# Residue changes in a two-helix minibinder against CycH from Bartonella

A lone arginine stands on a target helix beside a phenylalanine, a methionine and several leucines, offering positive charge at the edge of a largely greasy surface. It belongs to the cytochrome c-type biogenesis protein CycH from Bartonella, a protein involved in cytochrome c maturation. The binder is a 64-residue minibinder that lays two helices across this site.

Target sequence: MHYKKRYILNALSILFVLCLTWNIYSLTGNPKVKSYFFSELMDKDPKALSRHEQLVRLQVLFFRAPHDGKLADALAVGYLEEGYFQDAVNIYLDALRLNGESAPRLVGYGLALVGYEGGIMTQEAQDAFQKAADLAPKDFYPRLLLAEALHQAGKSGEAVRFLQNFLDTMPEDFLGRLRVEAMIAQLRNLPN

Starting binder sequence: MTKKERKRRKTLRILIRKYPSERYKYEQVKESDELSEEEKEKRIKEYEEKFEKFEEELAEILAM

The two are predicted to dock like this:
């Protein structure tokens, strides 16, 4: 009884809000104005669009063609650049499914997760960075991100071992060697 | 959370927004059919310099 009355009242409140927004839309705008705006957005030179308008254009294009992997990649990056982290996570999952797991795509997904969690590197983000590192054995950036994830988890010793193993696999003339050695030295000096 | 850790997380959020976008643009340049090989090489070098800066920023966070 009590829950049934609350459910009915909640449903009526939702209907009221929808009716109110529909009436405001009808009073303040012509329904064709929305159609005209999207047509103009689609017909404009993409270079003339603002960053926000470019993102909206990508949203519309992908909604119309949700199997298009190139649109998924562009939209995922666009969401991430504009700080829409939850949307970025969702579209990176589509991009990974449609285009496969590349190292850049996995890094982007992991960074979207980190953004969504307010800078906290969760196990899911760490797993994405690990996959990226495995796919790109000589790439720095996934390894730096993985080392940061291990540091956040209180595993600075594990981060040191991981970076040292990376250096051991690289040629002696590896240009980034001194930089990685400096990072290892700093990690070894952390109090933990 | 310490002051150092708060600064690290803030810096990471900035990198989150910028690195994937620059990486995506770099890949578009590499795959372009419209750019000459000279223009590709020039733009690739510019992106590689940006990536070095991102790596330095991340390494500095690790050193904090």
């Amino acid at each position: 009884m009590h829950y049934k009355k609350r459910y009915i009242l909640n449903a009526l409140s939702i209907l009221f809000v929808l009716c109110l927004t529909w009436n405001i839309y009808s009073l303040t705008g012509n329904p064709k104005v929305k159609s005209y705006f999207f047509s103009e957005l689609m017909d404009k030179d993409p270079k003339a669009l603002s960053r926000h308008e470019q993102l909206v254009r990508l949203q519309v294009l992908f909604f119309r063609a949700p199997h298009d992997g190139k649109l998924a990649d562009a939209l995922a990056v666009g969401y991430l650049e504009e700080g829409y982290f939850q949307d970025a996570v969702n579209i990176y999952l589509d991009a990974l499914r449609l285009n496969g797991e590349s190292a850049p795509r996995l890094v982007g997904y992991g960074l979207a997760l980190v953004g969504y969690e307010g800078g906290i590197m969760t196990q899911e983000a760490q797993d994405a960075f690990q996959k990226a590192a495995d796919l790109a054995p000589k790439d720095f950036y996934p390894r730096l991100l993985l080392a940061e994830a291990l540091h956040q988890a209180g595993k600075s010793g594990e981060a040191v071992r991981f970076l040292q193993n990376f250096l051991d696999t690289m040629p002696e003339d590896f240009l980034g060697r001194l930089r990685v050695e400096a990072m290892i030295a700093q990690l070894r000096n952390l109090p933990n | 959370m310490t002051k150092k850790e708060r600064k690290r997380r803030k810096t990471l959020r900035i990198l989150i927004r910028k690195y994937p976008s620059e990486r995506y643009k770099y890949e578009q340049v590499k795959e372009s059919d419209e750019l000459s090989e000279e223009e590709k090489e020039k733009r690739i070098k510019e992106y590689e310099e940006k990536f070095e800066k991102f790596e330095e920023e991340l390494a500095e966070i690790l050193a904090m």

The arginine is Arg179. Elsewhere the site offers acidic residues, Glu81, Glu82 and Glu148, and greasy ones such as Phe85, Leu111 and Leu145. Structures and outcomes alike are computed: nothing has been measured in a laboratory, and each effect is called from a structure prediction model's own score for the interface. Each variant is compared with the working design, the best binder so far, and replaces it only if predicted to bind better.

## 1. Ala59Arg

Ala59, on the binder's second helix, rests against the target's Met183. The change puts a long, positively charged side chain in place of a very small one.

Introduced into the working design, Ala59Arg is predicted to produce no net change in binding to the target, and alanine stays. Arg59 still touches Met183, and the binder's Leu15 gains contacts with the target's Leu111 and Tyr141. The added bulk and charge probably find room at the edge of the interface.

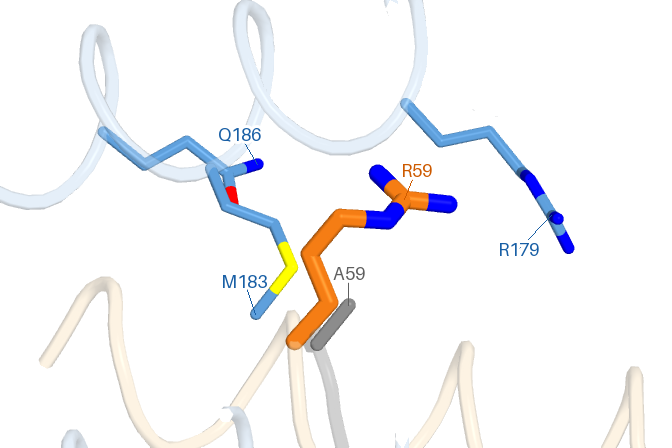
Ala59Arg, with the old side chain in gray, the new one in orange and the target's Arg179, Met183 and Gln186 in blue. In every panel, a dashed line is a polar contact in that particular model; the text goes by what most predictions agree on, which may be fewer bonds.

## 2. Pro20Asp with Glu55Phe

Pro20, on the first helix, sits against the target's Leu80, Gly108 and Leu111. Glu55, on the second, forms a salt bridge with Arg179 and touches Phe140 and Leu144. This variant places a negative charge at the first position and an uncharged aromatic ring at the second.

Following Pro20Asp and Glu55Phe, predicted binding to the target is greatly reduced, so neither change is kept. The model gives no trustworthy pose, so new contacts cannot be read. The likely problem is charge: aspartate brings it to a greasy patch, while phenylalanine removes it from beside Arg179. The two effects cannot be separated.

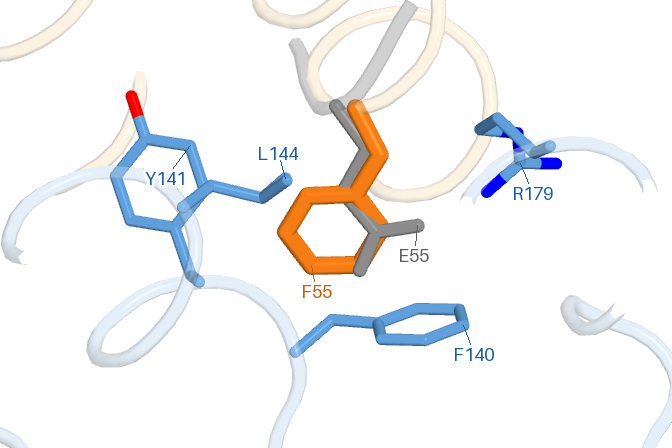
Glu55Phe laid onto the earlier design's pose, with the target's Phe140, Tyr141, Leu144 and Arg179.

## 3. Arg13Ala

Arg13, on the first helix, only grazes the target's Gly118. Alanine removes both its length and its charge.

Should Arg13Ala be adopted, the target is expected to be held equally tightly; the working design keeps its arginine. Ala13 makes no steady contact. Leu15 gains one with the target's Tyr141, while Ala63 loses one with Gln186. Arg13 touches so little in this pose that there is probably little to lose.

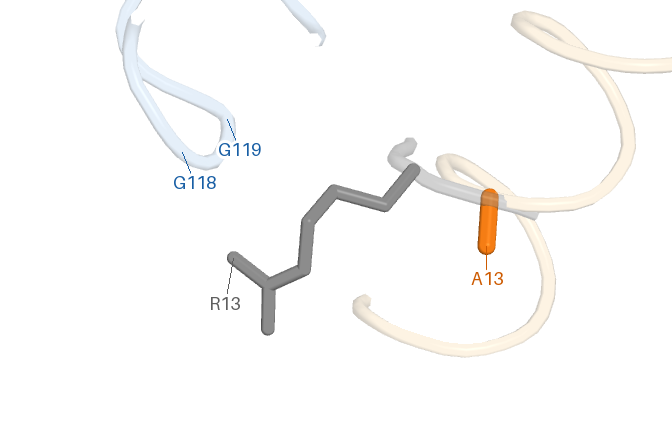
Arg13Ala beside the target's Gly118 and Gly119.

## 4. Leu12Tyr with Glu55Asp

Leu12, on the first helix, lies against the target's Met121. Glu55 again bridges to Arg179 and touches Phe140 and Leu144. Tyrosine is larger and carries a hydroxyl; aspartate keeps glutamate's charge on a shorter side chain.

When Leu12Tyr and Glu55Asp are modeled together, the complex with the target is strongly destabilized, by prediction, and both are dropped. Tyr12 still meets Met121, and Asp55 still touches Phe140 and Leu144, but the salt bridge is gone. Aspartate is probably too short to maintain it, though the tyrosine may share the blame.

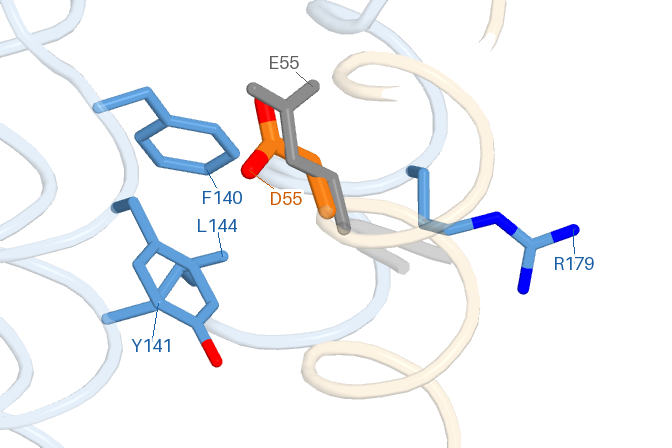
Glu55Asp with the target's Phe140, Tyr141, Leu144 and Arg179.

## 5. Leu62Met

Leu62, on the second helix, touches the target's Ala147, Glu148 and Met183. Methionine is also greasy, but longer and unbranched.

Entry Leu62Met has a predicted effect favorable for binding, and methionine is carried forward in the working design. Met62 keeps all three contacts and adds Leu187, although Ile16 on the other helix loses Phe85 and Gly115. The longer greasy side chain probably covers more of the target here.

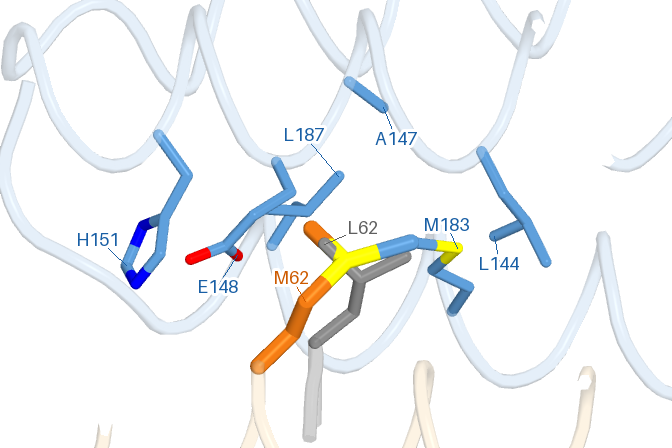
Leu62Met among the target's Leu144, Ala147, Glu148, His151, Met183 and Leu187.

## 6. Leu12Asn with Arg13Ile

In the new working design, Leu12 lies against the target's Val114 and Gly119. Arg13 now touches Phe85 and Gly118, and its side chain hydrogen-bonds to the backbone of Gly115. The variant makes position 12 polar and position 13 greasy.

Introduced together, Leu12Asn and Arg13Ile produce a large predicted loss in binding to the target, and neither is retained. Asn12 only skims Gly119 and Gln152, Ile13 has no steady contact, and the binder shifts. Asparagine probably suits the greasy surface near Val114 poorly, but this pair cannot assign the loss.

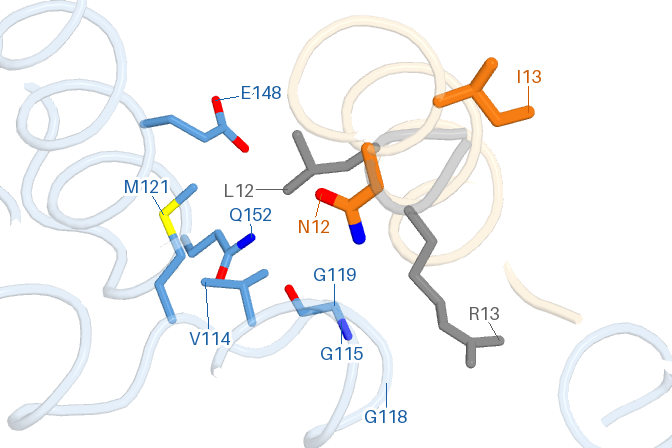
Leu12Asn and Arg13Ile near the target's Val114, Gly115, Gly118, Gly119, Met121, Glu148 and Gln152.

## 7. Arg13Asn with Glu55Asn

Arg13 has the same contacts with the target's Phe85, Gly118 and Gly115 backbone, and Glu55 its salt bridge with Arg179. Asparagine at both positions removes a positive charge from one helix and a negative charge from the other.

Following Arg13Asn and Glu55Asn, predicted binding to the target is reduced, and the working design stands. Asn13 merely brushes Phe85. Asn55 still touches Phe140 and Leu144 but no longer reaches Arg179. The missing charge opposite that arginine is a likely contributor, with the share owed to position 13 unknown.

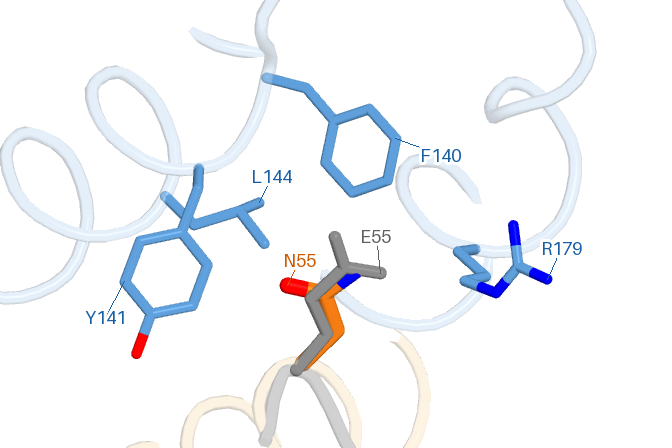
Glu55Asn with the target's Phe140, Tyr141, Leu144 and Arg179.

## 8. Arg17Trp

Arg17, on the first helix, touches the target's Glu81, Gly83 and Phe85, and its side chain hydrogen-bonds to the backbone of Glu81. Tryptophan offers a large aromatic surface without the charge.

Should Arg17Trp be adopted, the target is expected to be held much more weakly, so arginine remains. Trp17 touches Glu81, Glu82, Gly83 and Phe85, but the hydrogen bond is lost and the binder shifts. Arg9, Arg13 and Ile16 lose contacts with Ile120, Gly118 and Val114. A positive charge probably suits this acidic edge better than a neutral ring.

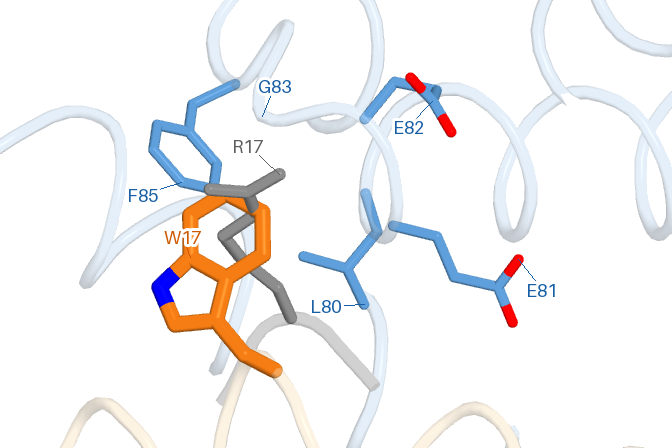
Arg17Trp beside the target's Leu80, Glu81, Glu82, Gly83 and Phe85.

## 9. Leu12Asn

Here asparagine replaces Leu12 alone, with Arg13 left in place. The leucine lies against the target's Val114 and Gly119.

When Leu12Asn is modeled, the complex with the target is strongly destabilized, by prediction, and leucine is kept. Asn12 hydrogen-bonds through its side chain to the backbone of Gly119 but no longer touches Val114. The binder shifts, and Arg8 loses its salt bridge with Glu148. One polar contact probably does not repay the lost greasy one, and this change alone is enough for a large predicted loss.

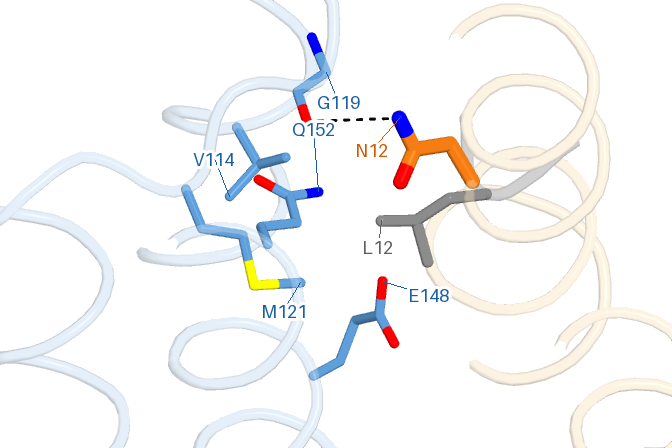
Leu12Asn near the target's Val114, Gly119, Met121, Glu148 and Gln152.

## 10. Arg13Gly with Ile16Val

Arg13 keeps its contacts with the target's Phe85, Gly118 and Gly115 backbone, while Ile16 lies against Leu111 and Val114. Glycine removes the side chain at 13, and valine trims the one at 16.

Entry Arg13Gly with Ile16Val has a predicted effect unfavorable for binding, and neither change is adopted. Gly13 has no steady contact, whereas Val16 touches Phe85, Leu111 and Val114. The binder's Glu56 even gains a salt bridge with Arg179. The contacts do not clearly explain the loss, though valine's smaller size may contribute.

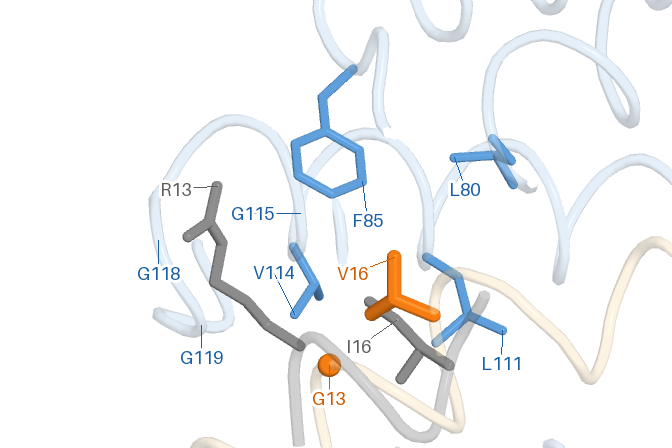
Ile16Val and Arg13Gly near the target's Leu80, Phe85, Leu111, Val114, Gly115, Gly118 and Gly119.

## 11. Met62Tyr

Met62 touches the target's Ala147, Glu148, Met183 and Leu187. Tyrosine replaces this flexible, greasy side chain with a bulky ring bearing a hydroxyl.

Introduced into the working design, Met62Tyr produces a large predicted loss in binding to the target, and methionine stays. Tyr62 hydrogen-bonds to Glu148 but touches none of the other three residues, and Leu58 loses Leu145. The rigid ring probably fits this greasy spot less well.

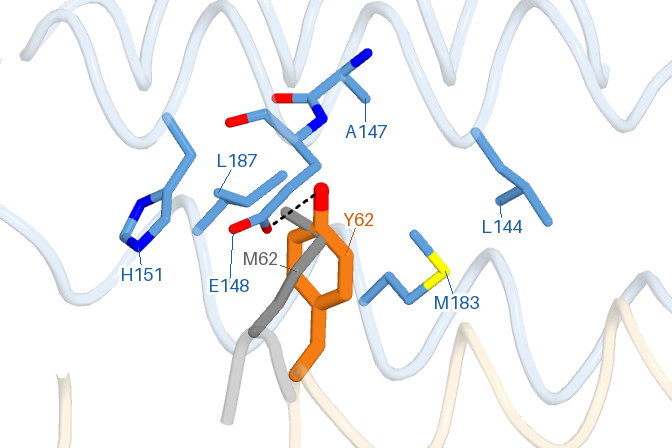
Met62Tyr among the target's Leu144, Ala147, Glu148, His151, Met183 and Leu187.

## 12. Ile16Leu with Glu60Gln

Ile16 lies against the target's Leu111 and Val114. Glu60, on the second helix, has no steady contact. Leucine keeps the size and greasiness of isoleucine but branches differently; glutamine removes a negative charge.

Following Ile16Leu and Glu60Gln, predicted binding to the target is enhanced, and both changes enter the working design. Leu16 touches Leu111 and Leu145 instead of Val114, and Gln60 just reaches Gln186. Arg9 gains Gln152 and Leu12 gains Glu148, while Met62 loses Met183. Leucine's new greasy contact may help, but the gain belongs to the pair.

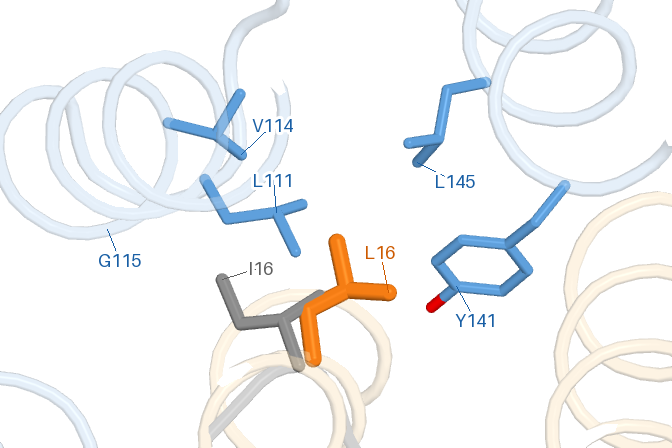
Ile16Leu with the target's Leu111, Val114, Gly115, Tyr141 and Leu145.

## 13. Arg13Gln with Met62Tyr

Arg13 touches the target's Phe85 and Gly118 and hydrogen-bonds to the backbone of Gly115. Met62 touches Ala147, Glu148 and Leu187, and its own backbone hydrogen-bonds to His151. The variant brings neutral glutamine to 13 and tyrosine to 62.

Should Arg13Gln and Met62Tyr be adopted, the target is expected to be held far more weakly; both are set aside. Gln13 grazes Val114 and three nearby glycines. Tyr62 hydrogen-bonds to Glu148 and touches Met183, Gln186 and Leu187, but not Ala147. Tyrosine's poor fit probably accounts for much of this, as it was costly alone; glutamine's part is unresolved.

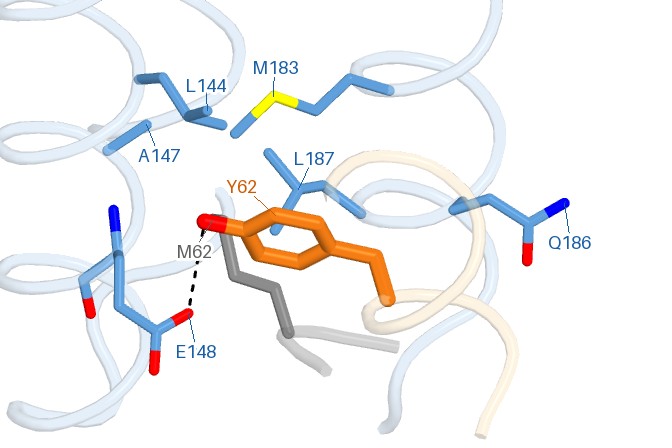
Met62Tyr with the target's Leu144, Ala147, Glu148, Met183, Gln186 and Leu187.

## 14. Arg17Gln with Glu52Ala

Arg17 now touches the target's Gly83 and Phe85, and Glu52, on the second helix, lies against Arg179. Both replacements are uncharged, and alanine is also much smaller.

When Arg17Gln and Glu52Ala are modeled, the complex with the target is strongly destabilized, by prediction, and the working design is unchanged. Gln17 hydrogen-bonds to the backbone of Glu81 and keeps Phe85; Ala52 still touches Arg179. Pro20, Arg23 and Leu58 each lose a contact. Lost charge is the likely link, but this pair does not say at which position.

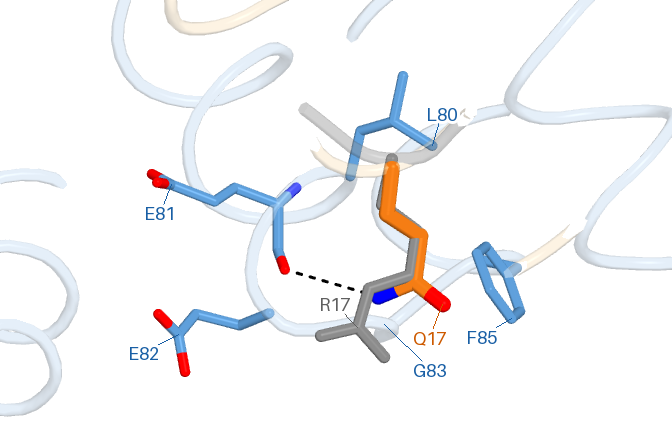
Arg17Gln beside the target's Leu80, Glu81, Glu82, Gly83 and Phe85.

## 15. Arg17Gln with Arg23Gln

Arg17 touches the target's Gly83 and Phe85, and Arg23, farther along the same helix, touches Pro104. Glutamine at both positions removes two positive charges.

Entry Arg17Gln with Arg23Gln has a predicted effect strongly unfavorable for binding, and both arginines remain. Gln17 keeps only Phe85, and Gln23 scarcely meets Pro104. Arg13 also loses its hydrogen bond to the backbone of Gly115. Less positive charge near Glu81 and Glu82 may explain part of the loss, but the two changes are not separated.

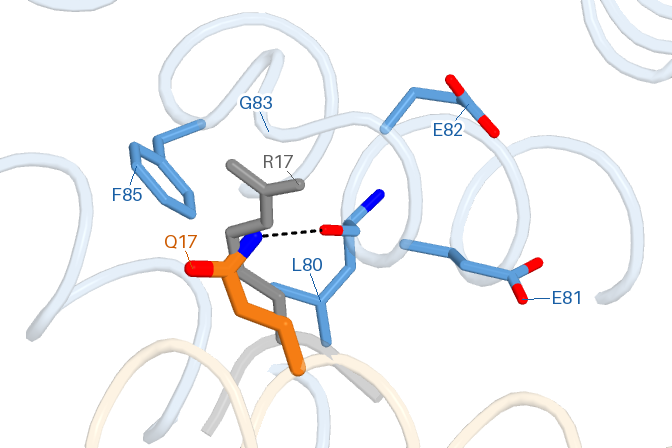
Arg17Gln with the target's Leu80, Glu81, Glu82, Gly83 and Phe85.

## 16. Glu5Asp with Leu12Phe

Glu5, near the start of the first helix, sits close to the target's Glu148, a pairing of like charges. Leu12 touches the same glutamate. Aspartate is shorter than glutamate, and phenylalanine is larger than leucine.

Introduced together, Glu5Asp and Leu12Phe produce a predicted loss in binding to the target, and neither is kept. Asp5 has no steady contact, while Phe12 touches Val114, Gly119, Met121 and Leu145. Arg9 loses Gln152, and Met62 loses its backbone hydrogen bond to His151. The added contacts do not explain the loss; the larger ring may simply fit less well.

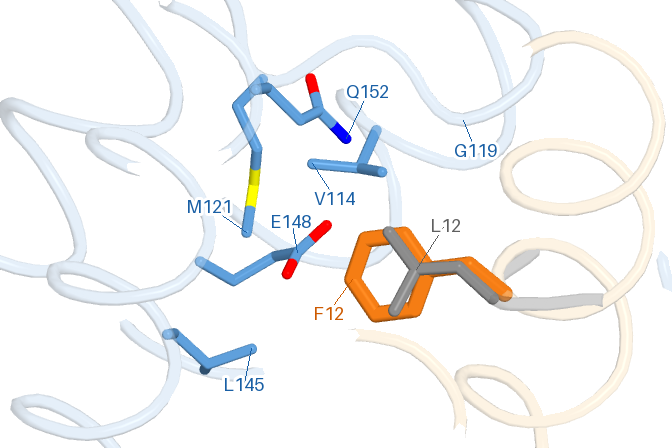
Leu12Phe among the target's Val114, Gly119, Met121, Leu145, Glu148 and Gln152.

## 17. Arg17Ser with Leu58Phe

Arg17 touches the target's Gly83 and Phe85. Leu58, on the second helix, lies against Tyr141, Leu144 and Leu145. Serine is short and neutral; phenylalanine stays greasy but is bulkier.

Following Arg17Ser and Leu58Phe, predicted binding to the target is reduced, and the working design holds. Ser17 barely reaches Leu80 and Glu81. Phe58 keeps both leucines and adds Glu148 but gives up Tyr141. Serine's lost reach and charge probably matter, while the effect of phenylalanine remains open.

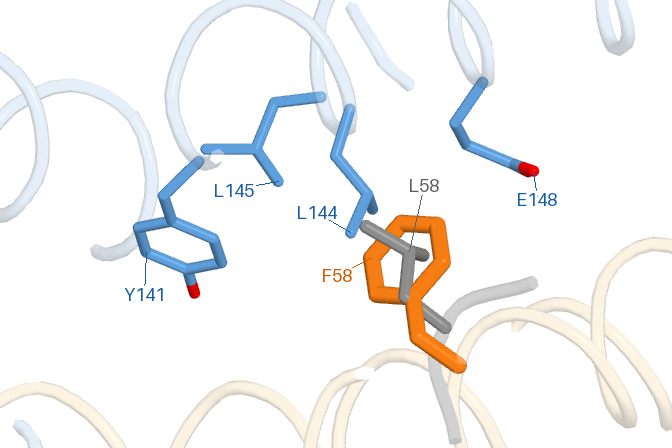
Leu58Phe with the target's Tyr141, Leu144, Leu145 and Glu148.

## 18. Arg17Gln

This variant makes the glutamine change at position 17 by itself. Arg17 again lies against the target's Gly83 and Phe85.

Should Arg17Gln be adopted, the target is expected to be held much more weakly, so arginine stays. Gln17 hydrogen-bonds to the backbone of Glu81 and keeps Phe85, but loses Gly83. Tyr19, Pro20 and Arg23 lose Val107, Gly108 and Pro104. The missing positive charge is the likeliest cause, and no partner change is needed for a large predicted loss.

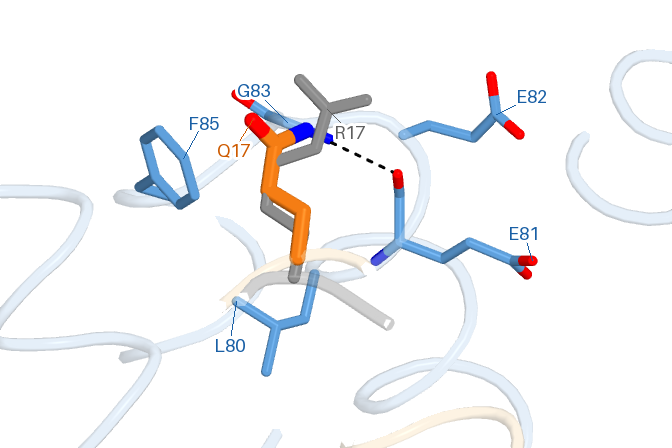
Arg17Gln beside the target's Leu80, Glu81, Glu82, Gly83 and Phe85.

## The best design and what the target wants

The best design is the one carrying Leu62Met, Ile16Leu and Glu60Gln, predicted to bind far better than the starting binder.

Final binder sequence: MTKKERKRRKTLRILLRKYPSERYKYEQVKESDELSEEEKEKRIKEYEEKFEKFEEELAQIMAM

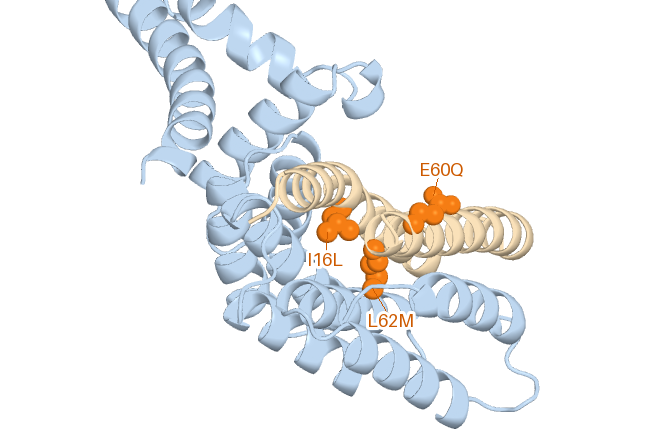
The whole final complex, with the target in pale blue, the binder in pale orange and the side chains that differ from the start as orange spheres.

The predictions favor a binder that covers the greasy surface closely and places charge opposite the target's charged residues. Arg17 is the clearest charged position: tryptophan and glutamine each bring a large predicted loss alone, so a long, positive side chain should stay near Glu81 and Glu82. Glu55 appears to want both its negative charge and its length to meet Arg179. Phenylalanine, aspartate and asparagine all accompany losses there, though never in isolation.

Among greasy positions, 12 favors leucine. Asparagine is costly alone, and the larger tyrosine and phenylalanine fare poorly in combinations. Position 62 favors flexible methionine over leucine, and tyrosine is best avoided. Leucine at 16 belongs to an improved pair, so its own contribution is unproven. Pro20 and Leu58 cover greasy surface too, but their replacements were tested only alongside other changes.

Some positions look more forgiving. Ala59 accepts arginine, and Arg13 accepted alanine in the starting design, although its other replacements came in losing combinations. New contacts alone are a poor guide: several variants gain them and are still predicted to bind less well.